Nanobody variants against the bacterial HicA-like toxin

The starting design was a nanobody modelled with its framework, CDR2 and CDR3 against the HicA-like toxin of a bacterial HicAB toxin-antitoxin system.

Starting binder: QWQLVESGGGLVQAGGSLRLSCTASGFTLSDYTNGWYRQTAGNEREWVAFIFRDGFTIYADSVKGRFTISRDNAKNTVYLQMNSLKPEDTAVYYCATQDDSEESPTGILSYWGQGTPVTVSS

Target: MGKIEKTLDSVLRGTSDANISFKDLCKLLKTLGFTERVRGDHFIYTKPQIEEILNIQPIGALAKAYQVKQVRTVILKYKLGNFHGS

Modelled complex:
């Protein structure tokens, strides 16, 4: 299983939210088709047909746990977690 | 209870300007991310501009340089100043507020106004 797929799996399981690499979360979002805008420590993600605007910030090398939850909720709501079934 | 009420829409000639207003009741806008969306007939809503809690703003590429989002905390109101309007800006414009705070247990919650129509004639 590749690193992106491991990151997606960890996000979807919801048992490791405090231990998700911030860089890996950013790579996951870009792989899922989000456009990244960076201003200072704000990493803002938008995607066509997705109403939510994701705004994530690192805490050290890690993503903030509650922002991982926000990403999971969007992935589930729009069924983005199936790279093969689109 | 939370409400968002848009105003300022109407008919305007291409090249003209409009200012949309969105006033909140029941909550303080500056505690949340606020923004504008628009929707044309037969299409999904698209985001236009957002202002974050700290005042940082983002704009869709199609409106950057022409539209400006701002917030007046004393009036609990967010504005969209639309300049150099084009016929393709014709849409129903919706004010939205997102609660993306840590206290939101169900992820990002969105609240919507009723929409205000804007028609830009050529």
């Amino acid at each position: 299983m590749g690193k992106i797929e491991k990151t997606l799996d960890s996000v979807l399981r919801g048992t490791s939210d405090a231990n998700i690499s911030f860089k890996d979360l950013c790579k996951l979002l870009k792989t899922l088709g989000f456009t990244e805008r960076v201003r200072g420590d704000h990493f803002i993600y938008t995607k066509p047909q997705i109403e939510e605007i994701l705004n994530i910030q690192p805490i050290g090398a890690l993503a903030k746990a509650y922002q991982v939850k926000q990403v999971r909720t969007v992935i589930l709501k729009y069924k983005l977690g199936n790279f093969h079934g689109s | 209870q939370w409400q968002l009420v848009e105003s300022g829409g109407g008919l305007v000639q291409a090249g003209g300007s409009l200012r949309l207003s969105c006033t909140a009741s029941g909550f303080t806008l500056s505690d949340y991310t606020n923004g504008w969306y628009r929707q044309t007939a037969g299409n999904e809503r698209e985001w236009v501009a957002f202002i974050f809690r700290d005042g940082f703003t983002i704009y869709a590429d199609s409106v950057k340089g022409r539209f400006t989002i701002s917030r007046d905390n004393a009036k609990n109101t967010v504005y969209l100043q639309m300049n150099s309007l084009k016929p393709e800006d014709t849409a129903v414009y919706y004010c939205a507020t997102q609660d993306d705070s840590e206290e939101s247990p169900t992820g990002i919650l969105s609240y919507w106004g009723q929409g205000t129509p804007v028609t830009v004639s050529s």

All structures and changes in binding were computed, and none was measured. Numbering is sequential along each chain, not by an antibody scheme.

The binder's framework residues Tyr37, Arg45 and Trp112 surrounded Glu51 in a target loop. Binder Trp47 and CDR2 covered target Ile53 and the nearby strands bearing Arg37, Arg39, His42 and Ile44, while CDR3 reached the target helix at Tyr66 and Gln70. Each trial was compared with the parent sequence, the best design up to that point.

1. Pro105Gly was predicted to be harmless. This CDR3 proline had only grazed target Lys69, and glycine made no steady contact, so the ring seemed dispensable. With no gain, the parent sequence stayed.

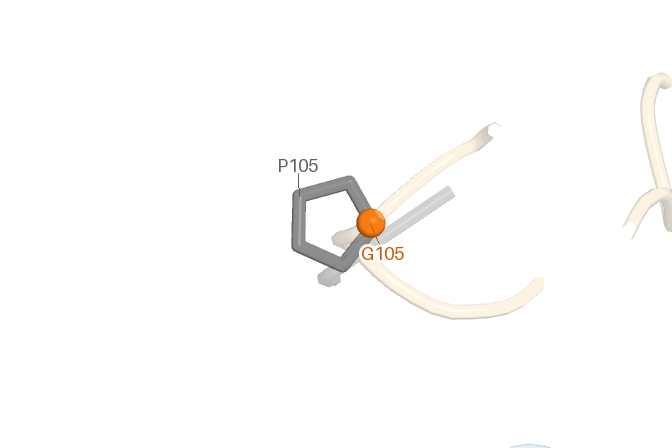
Pro105Gly is shown with the old side chain gray and the new orange; target residues, blue in the close-ups, are too distant to appear here. In every panel, a dashed line is a polar contact in that particular model; the description keeps to bonds found in a majority of the models.

2. Asp54Leu/Phe56Leu ranked worse and was dropped. In CDR2, Leu54 lost the aspartate's hydrogen bond to target His42, while Leu56 still met target Arg39 but no longer Ile44. Binder Lys64 also came near the like-charged target Arg39. Any of these changes could have contributed.

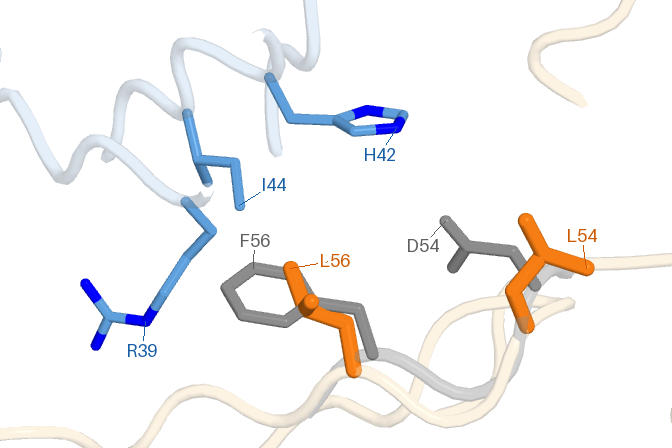
Asp54Leu/Phe56Leu is shown with target Arg39, His42 and Ile44.

3. Gln98Tyr was predicted to weaken binding and was not kept. The CDR3 glutamine had hydrogen-bonded to the backbone of target Ile53. Tyrosine bonded to the backbone of target Glu51 instead and lay against that residue, Glu52 and Ile53. The extra packing apparently did not compensate for the original bond.

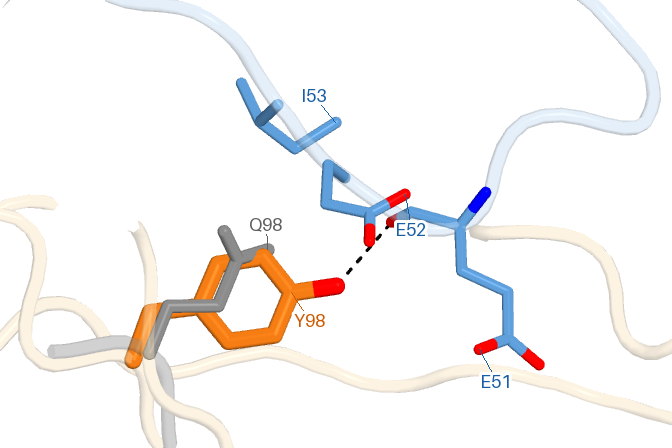
Gln98Tyr is shown with target Glu51, Glu52 and Ile53.

4. Phe52Glu/Asp54Pro/Gly107Phe ranked far worse and was discarded. The variant could not be placed reliably on the target. Previously, binder Phe52 had covered target Ile44, Ile53 and Asn55, binder Asp54 had bonded to target His42, and binder Gly107 had skimmed the helix. A charge facing two isoleucines was a plausible cost, though no edit was isolated.

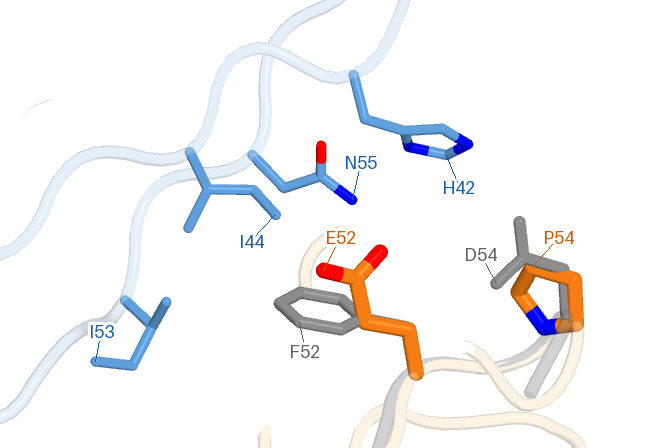
Phe52Glu/Asp54Pro is overlaid on the parent's pose, with target His42, Ile44, Ile53 and Asn55.

5. With Phe56Ala/Asp100Val the modelled interaction got weaker, so the parent sequence stayed. Binder Ala56 gave up the ring's packing against target Arg39 and Ile44, whereas Val100 in CDR3 kept the backbone hydrogen bond to target Gln70. The missing ring seemed the likelier cause, and gains elsewhere, including a salt bridge from binder Asp61 to target Arg37, did not rescue the variant.

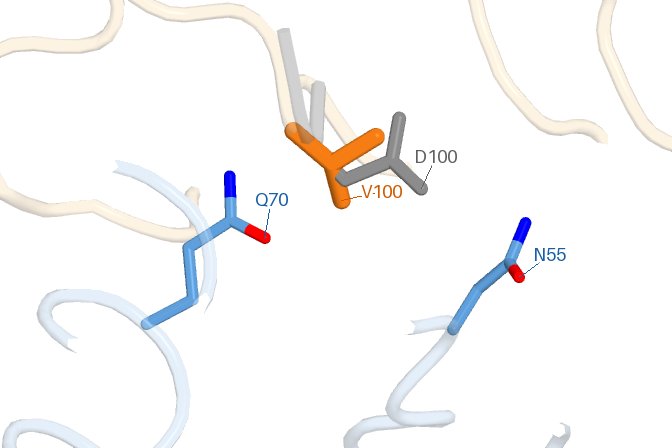
Asp100Val is shown with target Asn55 and Gln70.

6. Asp100Ile/Ser101Ile had a large negative predicted effect and was dropped. The backbone of binder Asp100 had bonded to target Gln70, and its neighbour Ser101 had brushed target Tyr66 and Gln70. Two adjacent branched, hydrophobic side chains may have disturbed CDR3, but no dependable pose emerged to show it.

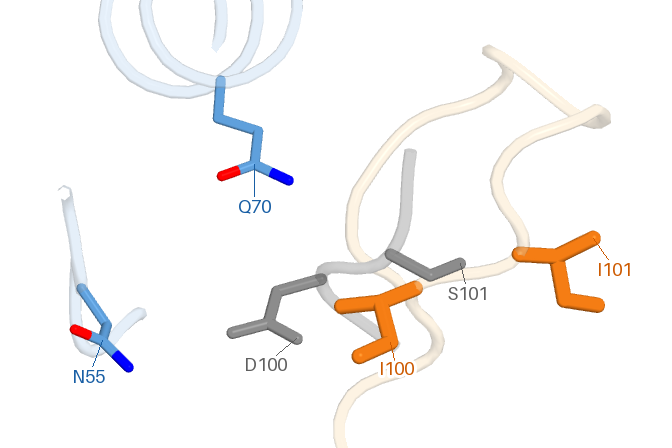
Asp100Ile/Ser101Ile is overlaid on the parent's pose, with target Asn55 and Gln70.

7. Glu102Ser left predicted binding about the same and was not adopted. Serine rested against target Tyr66 as glutamate had, suggesting that this CDR3 contact needed neither charge nor length.

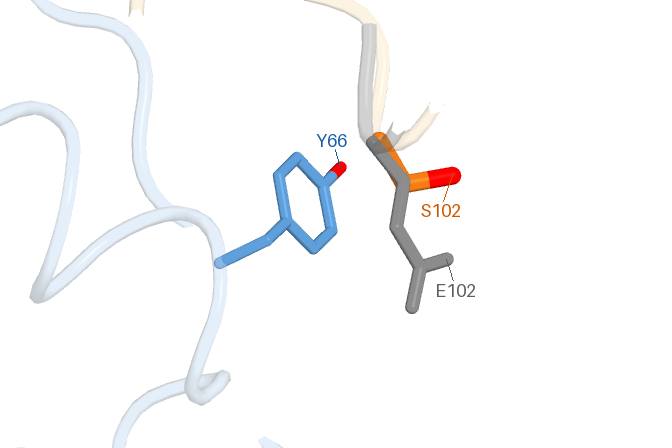
Glu102Ser is shown with target Tyr66.

8. The predicted effect of Thr106Tyr was neutral, and the parent sequence stayed. Both side chains only grazed target Thr73, so the larger ring found no additional packing from this part of CDR3.

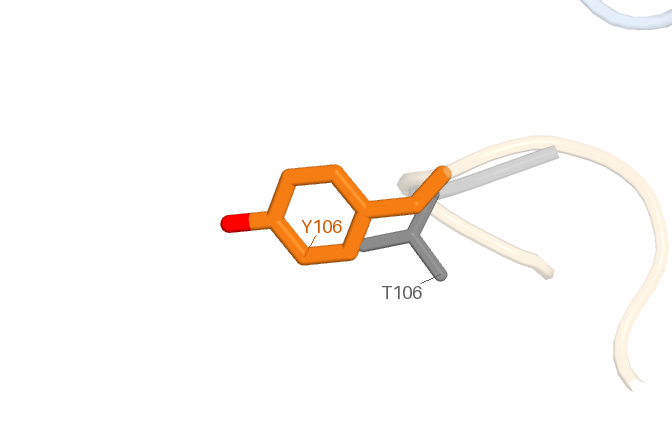
Thr106Tyr is shown with no target residue near enough to draw.

9. Glu102Lys/Ile108Thr was predicted to be harmful and was set aside. Binder Lys102 still met target Tyr66, but Thr108 lost most of isoleucine's packing against target Glu52 and Gln70. CDR3 gained other helix contacts, while binder Phe52 lost target Ile53. A larger hydrophobic side chain probably suited position 108, although the charge reversal could also have mattered.

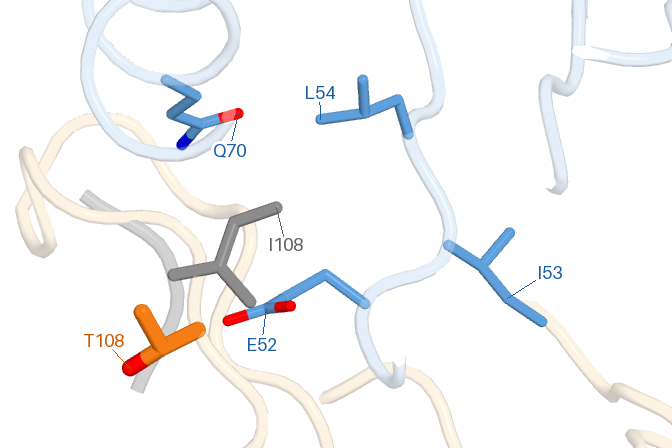
Ile108Thr is shown with target Glu52, Ile53, Leu54 and Gln70.

10. Phe56Asp/Tyr59Phe ranked worse and was not kept. Binder Asp56 only brushed target Arg39 and His42, forming no salt bridge to replace the ring's packing. Binder position 59 remained at the fringe of target Arg37. This suggested that surface area served position 56 better than complementary charge.

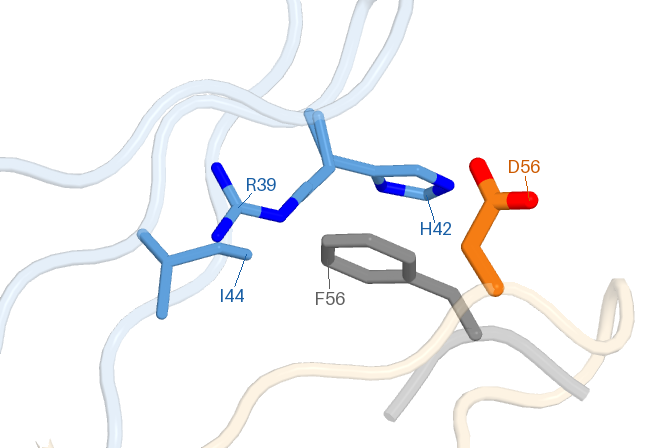
Phe56Asp is shown with target Arg39, His42 and Ile44.

11. Gln98His/Asp100Ser/Ile108Glu was predicted to weaken binding greatly and was discarded. The original CDR3 residues had engaged target Glu52, Ile53 and Gln70; the variant had no reliable placement. Binder Glu108 may have repelled target Glu52, and histidine may have missed glutamine's bond to the target backbone.

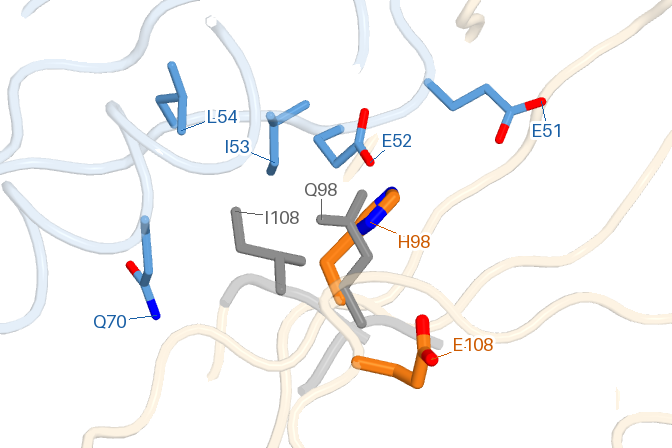
Gln98His/Ile108Glu is shown with target Glu51, Glu52, Ile53, Leu54 and Gln70.

12. Phe56Trp/Asp100Thr/Pro105Gln ranked level with the parent sequence, which stayed. Binder Trp56 retained target Arg39 and Ile44 and added Arg37, consistent with a preference for an aromatic ring. In CDR3, Thr100 kept the backbone bond to target Gln70, Gln105 remained peripheral, and the Thr106 backbone gained a bond to target Thr73. Binder Phe52 lost target Ile53 and Asn55, perhaps offsetting the gains.

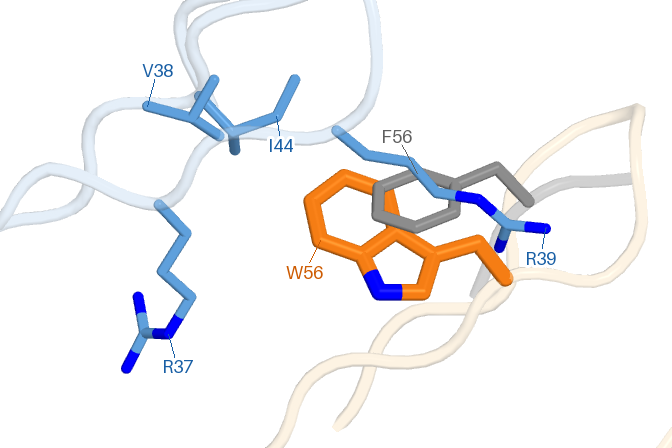
Phe56Trp is shown with target Arg37, Val38, Arg39 and Ile44.

13. Phe52Tyr/Asp100Gln had a negative predicted effect and was dropped. Binder Tyr52 kept target Ile44 but lost Ile53 and Asn55. Binder Gln100 acquired a hydrogen bond to the backbone of target Ile53, while binder Gln98 lost its own. Either the added hydroxyl or this exchange of partners could have been responsible.

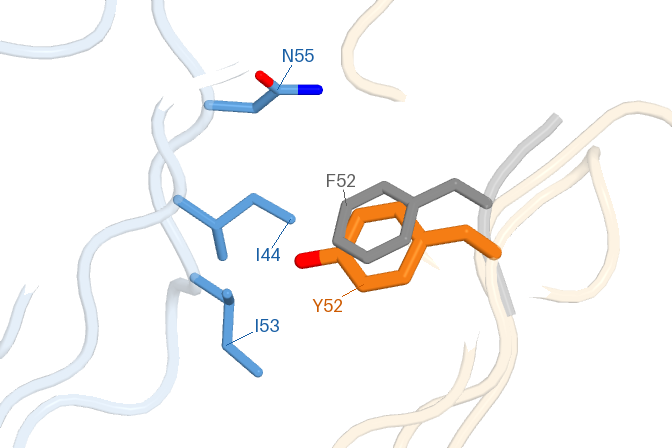
Phe52Tyr is shown with target Ile44, Ile53 and Asn55.

14. Phe50Asn/Asp54Gln/Ser101Asp ranked far worse and was discarded. No trustworthy pose was obtained. The edits replaced a hydrophobic partner of target Ile53, altered the hydrogen-bond partner of target His42 and added charge near the helix, and their effects could not be separated.

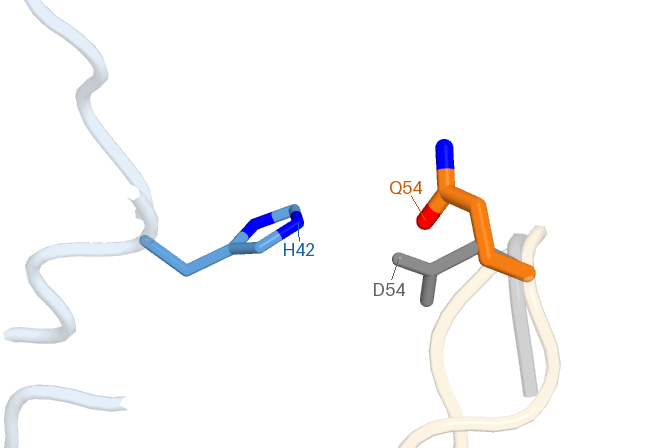
Asp54Gln is overlaid on the parent's pose, with target His42.

15. Pro105Gly/Ile108Leu/Leu109Ile was predicted to strengthen binding, and this variant became the parent sequence. Binder Leu108 kept target Glu52 and traded Gln70 for Thr73 and Lys77 further along the helix. Binder Ile109, where leucine had made no steady contact, lay against target Glu51 and Glu52 and bonded to the latter through its own backbone. The backbones of binder Gly105 and Ser101 bonded to target Gln70, and binder Arg53 bonded to target Tyr66. Since Pro105Gly alone had been neutral, the other two edits probably helped reseat CDR3, possibly aided by glycine's flexibility.

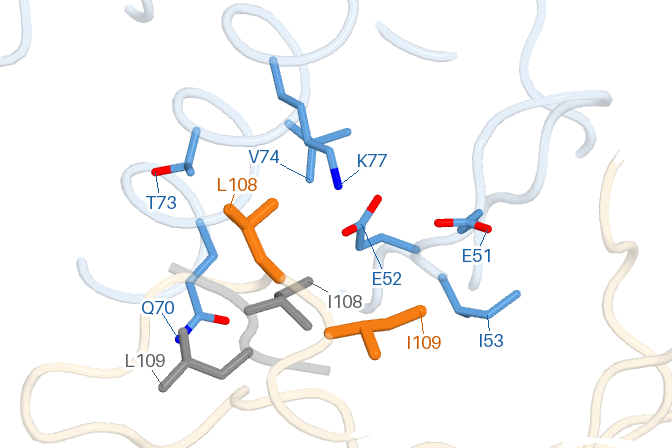
Ile108Leu/Leu109Ile is shown with target Glu51, Glu52, Ile53, Gln70, Thr73, Val74 and Lys77.

16. Phe52Asn made the modelled interaction weaker and was not kept. Asparagine lost all the ring's packing against target Ile44, Ile53 and Asn55. Hydrogen bonds from binder Arg53, Asp54 and Gly105 also disappeared, suggesting that phenylalanine both covered a hydrophobic patch and steadied the wider interface.

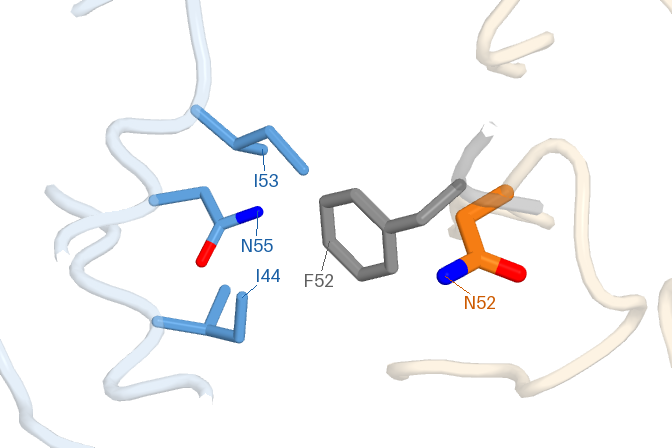
Phe52Asn is shown with target Ile44, Ile53 and Asn55.

17. Ser110Lys was predicted to be helpful and was carried forward. Neither residue at this CDR3 position made steady contact with the target, so the contacts did not explain the gain.

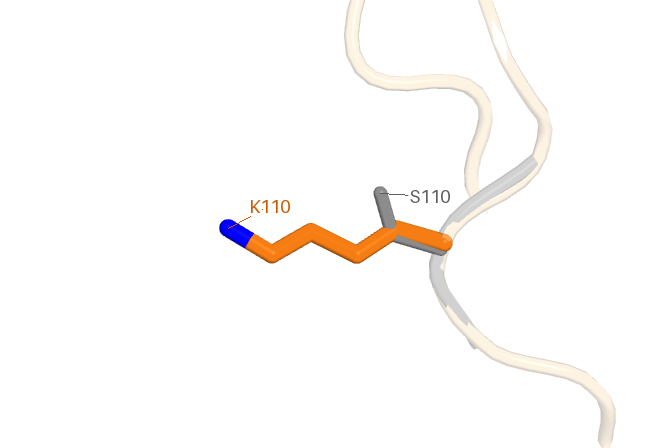
Ser110Lys is shown with no target residue near enough to draw.

18. Phe50Ile/Thr57Tyr ranked better and was kept. In CDR2, Ile50 preserved the packing against target Ile53, so an aromatic ring appeared unnecessary there. Binder Thr57 had only grazed target Arg39, whereas Tyr57 bonded to it through its own backbone. A local adjustment may have helped, but neither edit was tried alone.

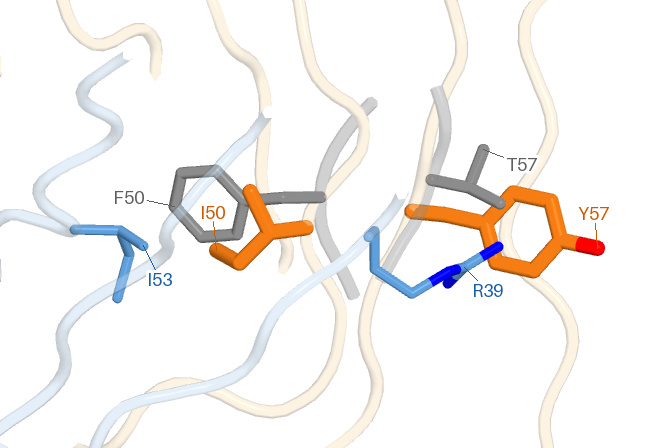
Phe50Ile/Thr57Tyr is shown with target Arg39 and Ile53.

The best design came from trial 18 and carried Phe50Ile/Thr57Tyr/Pro105Gly/Ile108Leu/Leu109Ile/Ser110Lys. It ranked far better than the start, with a confidently predicted interface.

Final binder: QWQLVESGGGLVQAGGSLRLSCTASGFTLSDYTNGWYRQTAGNEREWVAIIFRDGFYIYADSVKGRFTISRDNAKNTVYLQMNSLKPEDTAVYYCATQDDSEESGTGLIKYWGQGTPVTVSS

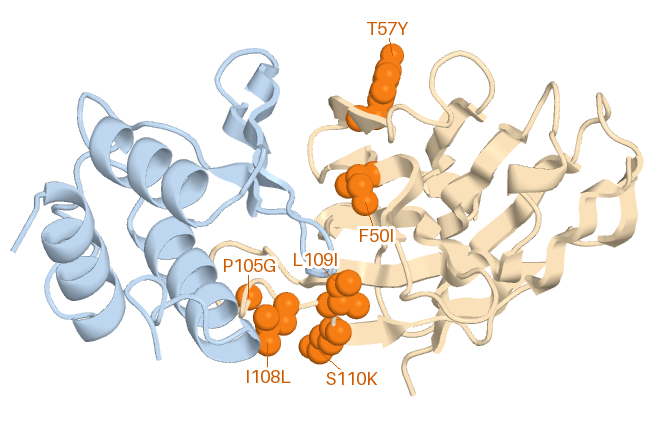
The final complex is shown with the target pale blue, the binder pale orange and side chains differing from the start as orange spheres.

Over target Ile44, Ile53 and Arg39, the predictions favored hydrophobic cover from the binder: phenylalanine at 52, an aromatic ring at 56, and isoleucine at 50 paired with Tyr57. They also favored keeping binder Asp54 and Gln98 for their hydrogen bonds to target His42 and the Ile53 backbone. The framework contacts around target Glu51 persisted but were never varied.

In CDR3, the predictions favored Gly105, Leu108 and Ile109 together, spanning the target's acidic loop and helix, plus the unexplained Lys110. Binder positions 102 and 106 tolerated the single edits tried. Variants ranked worse when they had a more polar residue at 52 or 108, a nonaromatic one at 56, a replacement at 54 or 98, or paired isoleucines at 100 and 101, though most of that evidence came from combined edits.